# Designing a minibinder against a nitrogen fixation protein

The starting design is a three-helix minibinder of 67 residues: SEEERFDQLWEEAEPVLRRLYRERDPDFRGLPDEDFGRVMERFRDRFREVFDTGEYDTAEEIYDYIF

Its target is a nitrogen fixation protein from a Rhodocyclaceae bacterium, or possibly one domain of it: MTRVAIATQGFSQVSRHAGRAREWIVAELAGEGEAFSFVRITLAAEEILHLATEDKPHPLDGVELFVAGSAGEGFVRHMARRGAEVVLTGETDPQRVCELLSSARALPEPGFDPTRVLCRIRDLFSRH

The predicted pose of the binder on its target:
Amino acid sequence: MTRVAIATQGFSQVSRHAGRAREWIVAELAGEGEAFSFVRITLAAEEILHLATEDKPHPLDGVELFVAGSAGEGFVRHMARRGAEVVLTGETDPQRVCELLSSARALPEPGFDPTRVLCRIRDLFSRH
Amino acid sequence: SEEERFDQLWEEAEPVLRRLYRERDPDFRGLPDEDFGRVMERFRDRFREVFDTGEYDTAEEIYDYIF
């Protein structure tokens, strides 16, 4: 059994903003060709993964794999510290993500736009 | 003291987070003040967690680590 969490917008579209995503599909994948089950989890705004700390239980504890359209380096590092890997994909349909993973098939490659996250943070600390 | 140093770094960081989420983020811009208050409290907890490692000296370093 592999517990997977897919960042979504409205549970209908894979999110490009994993660290602040609130709407997650959590799937239990039993193996290739096996049926899977999933649940929808909505995080409160204060429960987004960017804000998770080690001293508090989190609704997504126990997830082994996070899937999103994009994620920052801090998110990837944070999930690694929590024992989870992050996979990025261009697939927009969360159900297809589950189907591909349960069939041991590769996810489509992500779209690439890395520059705004890091530049935005640096700009906020700039003097004007 | 160490707590005074944390307070100084948080004072520098808090308006940056507020600007990033309250003013610039479409998903968070419309949050009621009560909900946003809880977001800021949890961000402070996360900021302290990273501060407590002792590895970072500035608010910018801690932000870069988190994000």
């Amino acid at each position: 059994m592999t517990r997977v969490a897919i960042a979504t917008q409205g549970f209908s579209q894979v999110s490009r903003h994993a660290g602040r995503a609130r709407e997650w599909i959590v799937a239990e994948l039993a193996g290739e060709g096996e049926a899977f089950s999933f649940v929808r989890i909505t995080l409160a705004a204060e429960e987004i993964l960017h804000l998770a700390t080690e001293d508090k239980p989190h609704p997504l504890d126990g997830v082994e794999l996070f899937v999103a359209g994009s994620a920052g380096e801090g998110f990837v590092r944070h999930m690694a510290r929590r024992g989870a890997e992050v996979v990025l994909t261009g697939e927009t349909d969360p159900q297809r993500v589950c189907e591909l993973l349960s069939s041991a098939r590769a996810l489509p490659e992500p779209g690439f736009d890395p520059t705004r996250v890091l530049c935005r943070i640096r700009d906020l600390f700039s003097r004007h | 003291s160490e707590e005074e140093r944390f307070d100084q770094l948080w004072e520098e960081a808090e308006p940056v987070l507020r600007r990033l989420y309250r003013e610039r983020d479409p998903d968070f811009r419309g949050l009621p003040d009560e909900d946003f208050g809880r977001v800021m409290e949890r961000f402070r907890d996360r900021f302290r967690e990273v501060f407590d490692t002792g590895e970072y000296d500035t608010a910018e370093e801690i932000y870069d680590y988190i994000f």

All structures and binding effects described here are computed predictions, with no laboratory measurement behind them.

The binder's second helix lays Arg38, Val39, Arg42, Phe43, Arg46 and Glu49 along the target's stretch from Ala45 to Lys56. In the preceding binder loop, Asp25, Phe28 and Leu31 together cover target Arg20, Ala45 and Ile48. The first and third helices touch the patch around target Leu124 and Phe125, while the binder's tail reaches target Arg77 and His50.

Round 1. Judged against the starting design, the Asp25Ile/Phe67Asn variant's predicted hold is far firmer. Ile25 gives up a salt bridge to target Arg20 but still rests against it, plausibly because an arginine's stem is hydrocarbon. Asn67 only grazes target His50, where the phenylalanine sat snugly, and binder Glu55 and Tyr56 gain polar links to target Arg77. Either substitution could be responsible, and both pass into the current lead.

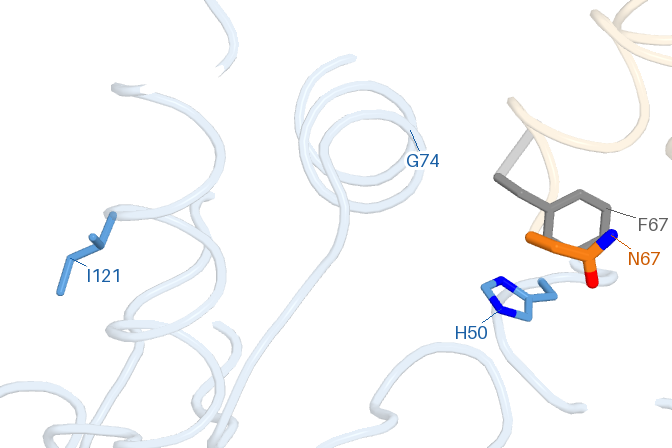
Phe67Asn near target His50, Gly74 and Ile121, with the old side chain gray, the new one orange and target residues blue. Here and below, any dashes link polar atoms that lie close in one sampled model; the text counts only contacts that most of the models share.

Round 2. Grafting Arg38Lys/Glu49Thr onto the current lead greatly loosens its modelled grip. Arg38 forms a salt bridge with target Glu46, while Glu49 lies against target Thr53 and hydrogen-bonds to the backbone of target Glu54. The variant cannot be placed reliably, so it is only an inference that the shorter side chains fail to reach these partners.

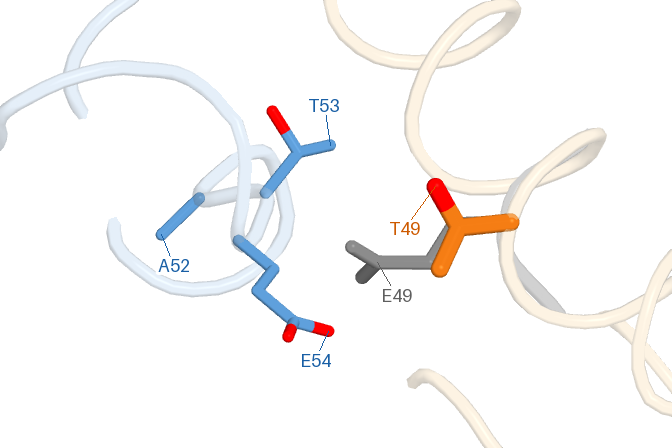
Glu49Thr, overlaid on the earlier pose, beside target Ala52, Thr53 and Glu54.

Round 3. As I read the prediction, Ile25Ser/Val39Leu is a large loss for binding. Ser25 trades packing for a hydrogen bond to target Arg20, and Leu39, despite its size, merely brushes target Ala45 and Glu46, where valine nestled. The binder shifts, and its Arg38, Arg42 and Arg46 each lose a polar link. Leucine may be the wrong shape for this spot.

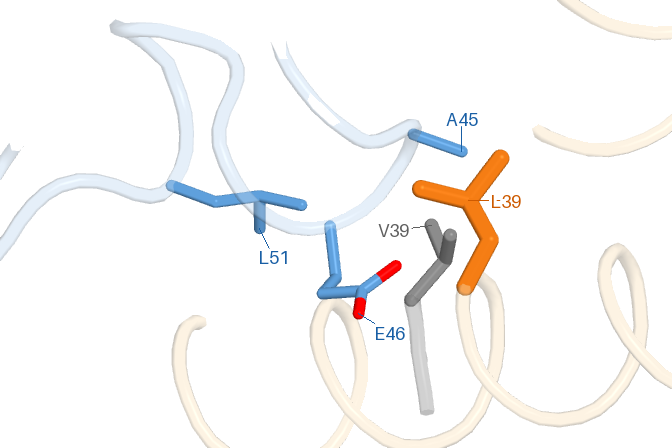
Val39Leu with target Ala45, Glu46 and Leu51.

Round 4. If the binder undergoes Arg46Gln/Tyr65Leu, the complex is expected to form far less readily. In the current lead, Arg46 lies among target His50, Leu51, Thr53 and His78, hydrogen-bonding to His78 and the His50 backbone. Binder Tyr65 covers target Gly74 and Arg77. No dependable pose emerges, perhaps because glutamine cannot span the arginine's site.

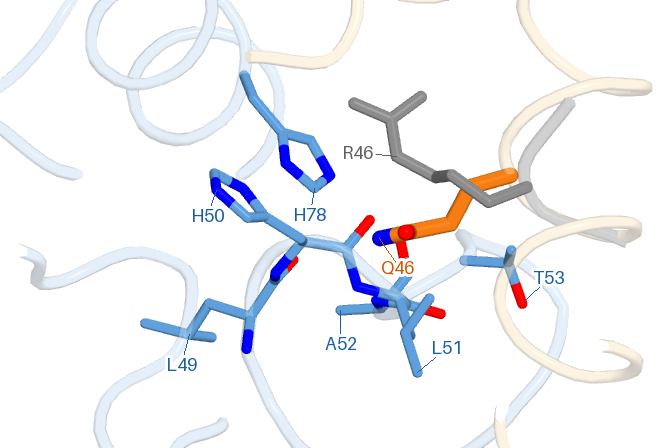
Arg46Gln, overlaid on the earlier pose, among target His50, Leu51, Thr53 and His78.

Round 5. The Arg42Asn/Glu55Ser change badly hurts predicted binding. Arg42 hydrogen-bonds to the target's Thr53 and Leu51 backbone, and Glu55, in a binder loop, pairs with target Arg77 and Arg81. Short, neutral replacements probably cannot maintain these links, though the variant's placement is too uncertain to tell.

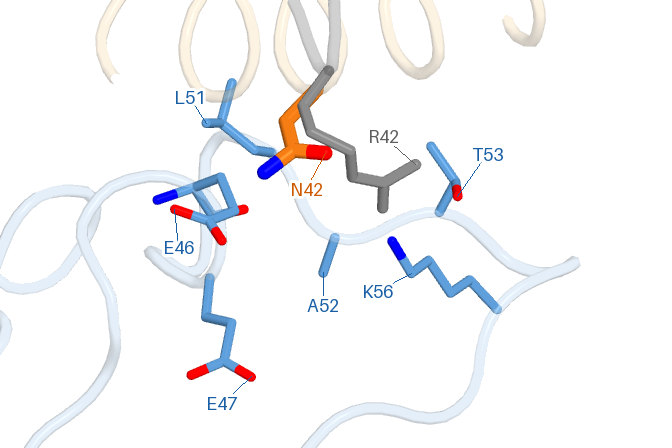
Arg42Asn, superimposed on the earlier pose, near target Glu46, Leu51, Thr53 and Lys56.

Round 6. As a result of Ile25Gln/Phe43Glu, computed affinity falls sharply. Gln25 still leans on target Arg20. Glu43 keeps the phenylalanine's contact with target Leu51 and adds a salt bridge to target Arg20 and a hydrogen bond to target His50. Yet the binder moves, and its Arg42 and Arg46 lose contacts. Attractive new bonds apparently need not repay the cost of disturbing their neighbours.

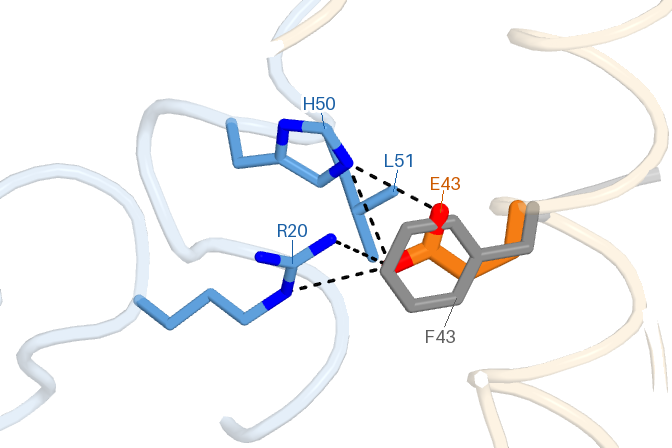
Phe43Glu with target Arg20, His50 and Leu51, the old binder overlaid on the new pose.

Round 7. Compared with the current lead, the Phe43Thr/Glu49Phe variant has a much looser predicted hold, and no convincing pose. Threonine offers target Leu51 less nonpolar surface, and a phenylalanine side chain cannot reproduce Glu49's hydrogen bond to the target backbone. Either could unsettle the second helix.

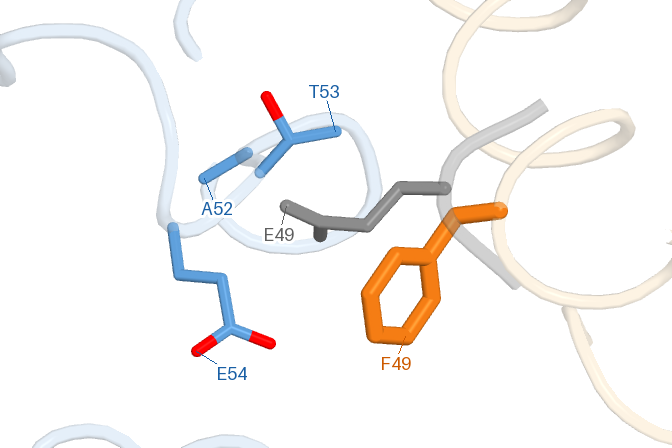
Glu49Phe beside target Ala52, Thr53 and Glu54.

Round 8. Adding Phe28Tyr/Arg46Lys to the current lead severely weakens its modelled grip. Both look conservative, but tyrosine brings a hydroxyl to the nonpolar patch at target Ala45 and Ile48, and lysine lacks the branched head with which arginine can link target His50 and His78. With the pose unresolved, both explanations remain tentative.

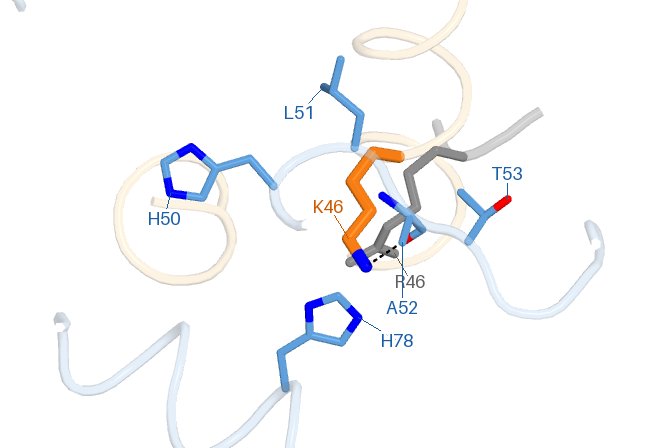
Arg46Lys among target His50, Leu51, Thr53 and His78.

Round 9. I take Arg42Glu/Asn67Ala to be a major loss for predicted binding. Arg42 sits near the positive target Lys56, so reversing its charge might seem attractive. However, it also touches the negative target Glu46 and donates hydrogen bonds that glutamate cannot. Asn67 hardly meets the target, making position 42 the likelier cause, although no trustworthy pose confirms this.

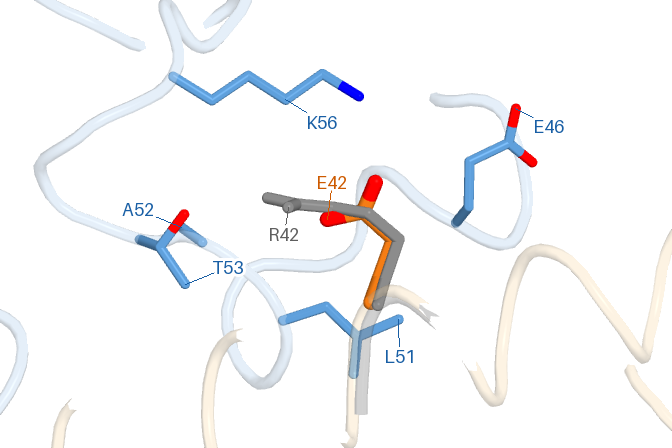
Arg42Glu, overlaid on the earlier pose, near target Glu46, Leu51, Thr53 and Lys56.

Round 10. With Phe28Tyr/Arg42Val, the complex is predicted to form much less readily, and its geometry is uncertain. Valine removes the like-charge pairing with target Lys56, but its side chain cannot hydrogen-bond to target Leu51 or Thr53. Tyrosine again replaces the ring facing target Ala45 and Ile48, so the blame may be shared.

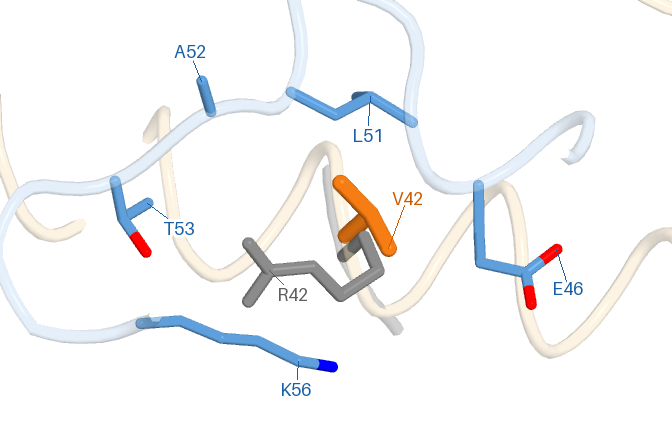
Arg42Val, superimposed on the earlier pose, with target Glu46, Leu51, Thr53 and Lys56.

Round 11. The Phe28His/Asp64Asn change greatly harms modelled binding, leaving no clear placement. Asp64 has no lasting target contact in the current lead. Suspicion therefore falls on the polar histidine, which probably suits target Ala45 and Ile48 less well than phenylalanine does.

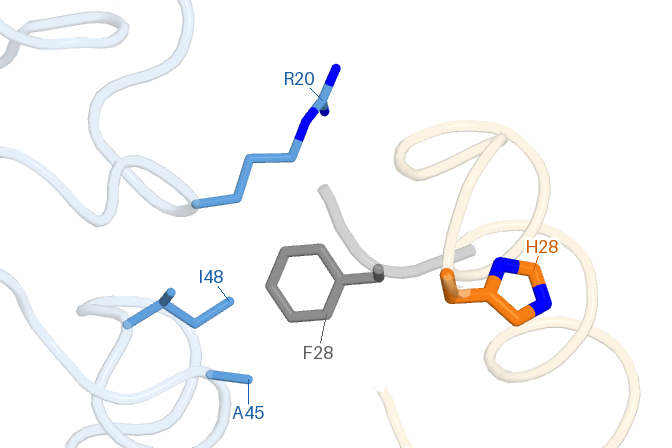
Phe28His, overlaid on the earlier pose, near target Arg20, Ala45 and Ile48.

Round 12. Following Leu31Thr/Glu55Ile, predicted affinity drops steeply. Leu31 rests on target Ala45, which threonine only skims, and Ile55 forfeits the salt bridges to target Arg77 and Arg81. Binder Tyr56 and Tyr65 also lose contacts with that same Arg77, so the interface appears to fray on both flanks.

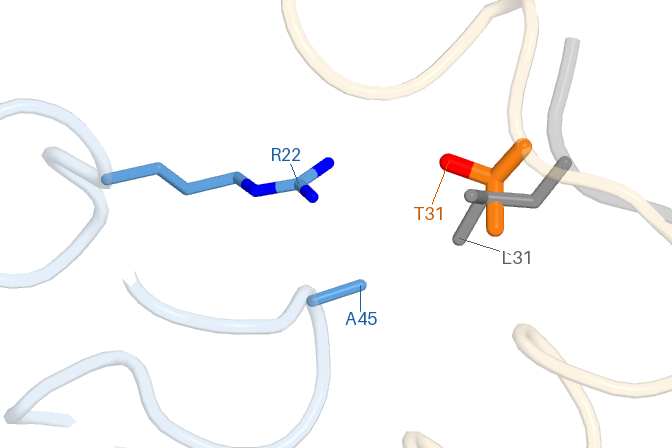
Leu31Thr beside target Arg22 and Ala45.

Round 13. Judged against the current lead, the Asp7Glu/Tyr63Ile variant's computed hold is firmer. These positions, in the first and third helices, make no persistent target contact before or after, and binder Arg46 even loses its packing against target His50. The contacts do not explain the gain. Both substitutions are carried forward.

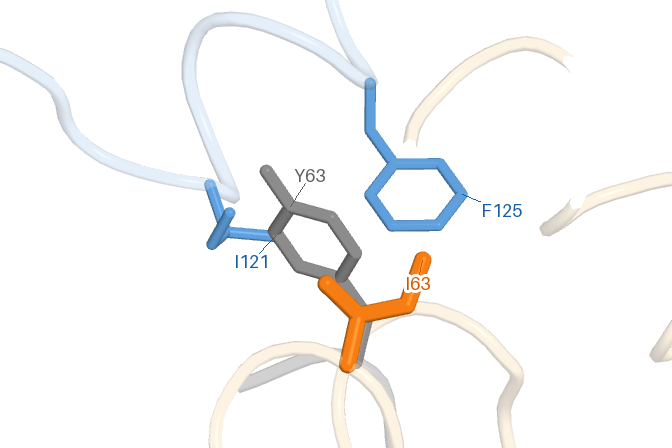
Tyr63Ile with target Ile121 and Phe125, the old binder overlaid on the new pose.

Round 14. Grafting Glu49Asp/Ala59Asp onto the current lead leaves its predicted grip far looser and its pose in doubt. Asp49 keeps the charge but is one methylene shorter, perhaps too short to reach the backbone of target Glu54. Ala59 has no regular target partner, though a charge there could disturb the binder's third helix.

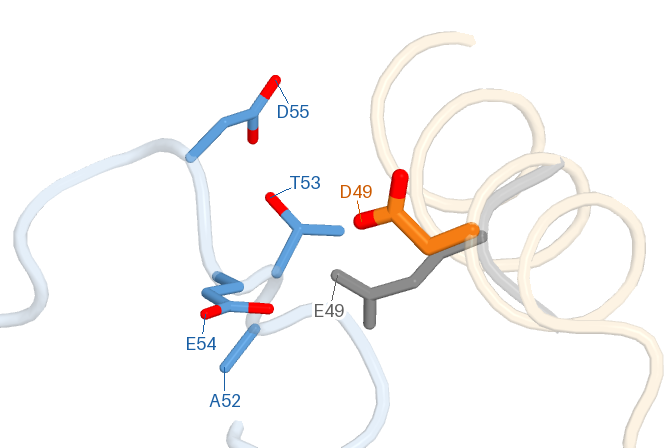
Glu49Asp, superimposed on the earlier pose, beside target Ala52 through Asp55.

Round 15. By my reading, Val16Leu/Phe28Leu is a large loss for modelled binding. Position 16, in the first helix, has no stable target contact with either side chain. Leu28 keeps target Ala45 but loses target Ile48, and the binder shifts. Together with the tyrosine and histidine variants, this suggests a site for something both broad and nonpolar.

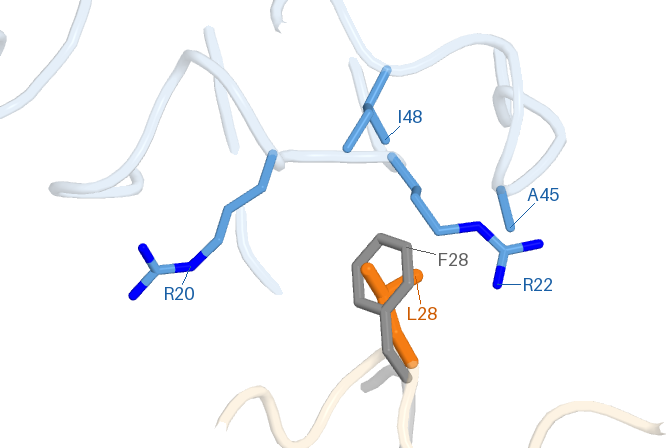
Phe28Leu with target Arg20, Arg22, Ala45 and Ile48.

Round 16. If the binder takes on Phe43Leu/Tyr65Glu, the complex is expected to form more readily. Leu43 preserves the nonpolar contact with target Leu51. Glu65 exchanges tyrosine's packing against target Gly74 and Arg77 for a salt bridge to that arginine, while binder Glu55 loses its own bridge to it. The new pairing may be better placed, but its effect cannot be separated from the leucine's. Both join the current lead.

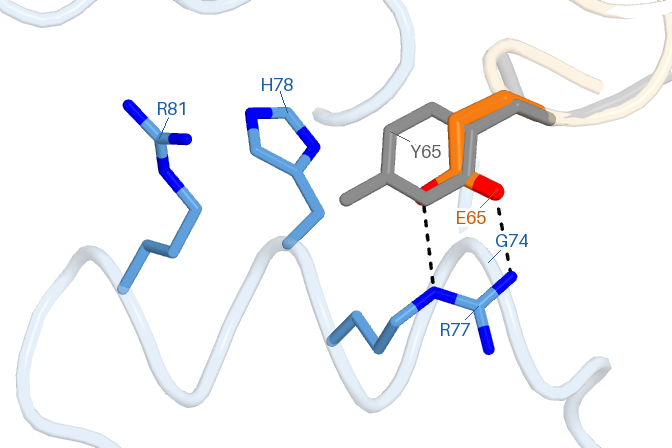
Tyr65Glu near target Gly74, Arg77, His78 and Arg81.

Round 17. The Leu31Trp/Arg38Asp change seriously hurts predicted binding. Aspartate puts a negative charge where arginine paired with target Glu46, and tryptophan may be too bulky for leucine's place against target Ala45. No reliable pose is available to check either idea.

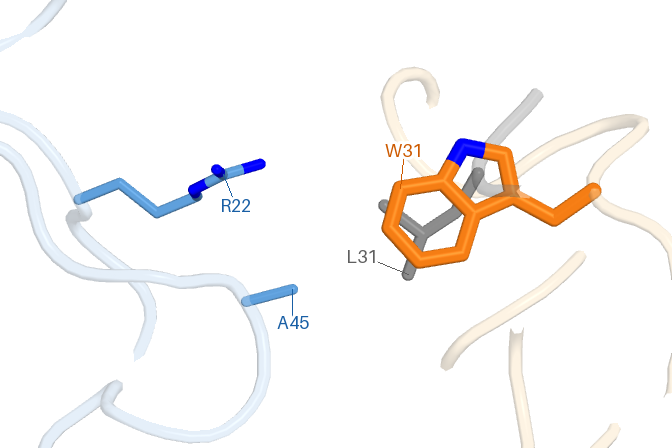
Leu31Trp, overlaid on the earlier pose, beside target Arg22 and Ala45.

The best design overall comes from round 16 and carries Asp7Glu/Asp25Ile/Phe43Leu/Tyr63Ile/Tyr65Glu/Phe67Asn. It is predicted to bind far better than the start, with a confidently modelled interface.

Its sequence is: SEEERFEQLWEEAEPVLRRLYRERIPDFRGLPDEDFGRVMERLRDRFREVFDTGEYDTAEEIIDEIN

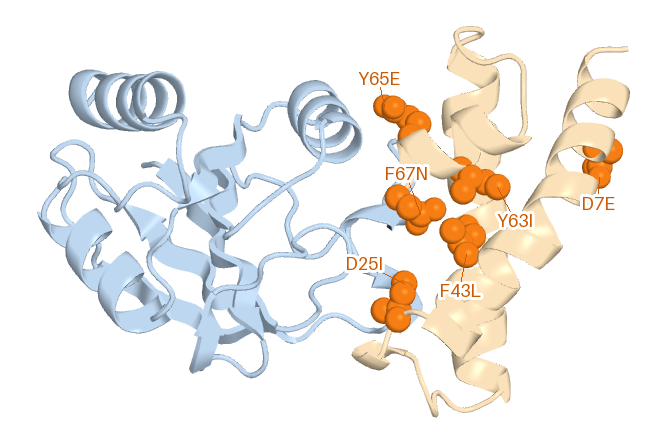
The whole final complex, with the target pale blue, the binder pale orange and side chains that differ from the start as orange spheres.

What does this target want from a binder? Because substitutions came in pairs, each positional preference is an inference. The predictions favor long, charged side chains on the second helix: Arg38 against target Glu46, Arg42 at target Leu51 and Thr53, Arg46 reaching target His78, and Glu49 at the backbone of target Glu54. They also favor nonpolar support: Ile25 on target Arg20, Phe28 across target Ala45 and Ile48, Leu31 and Val39 at target Ala45, and leucine or phenylalanine at 43 on target Leu51. An acidic partner for target Arg77, such as Glu65, completes the interface.

The predictions argue against shortening those arginines or Glu49, even with the charge preserved, and against reversing the arginines' charges. They also disfavor making the nonpolar positions polar, replacing Phe28, or adding bulk at binder positions 31 and 39.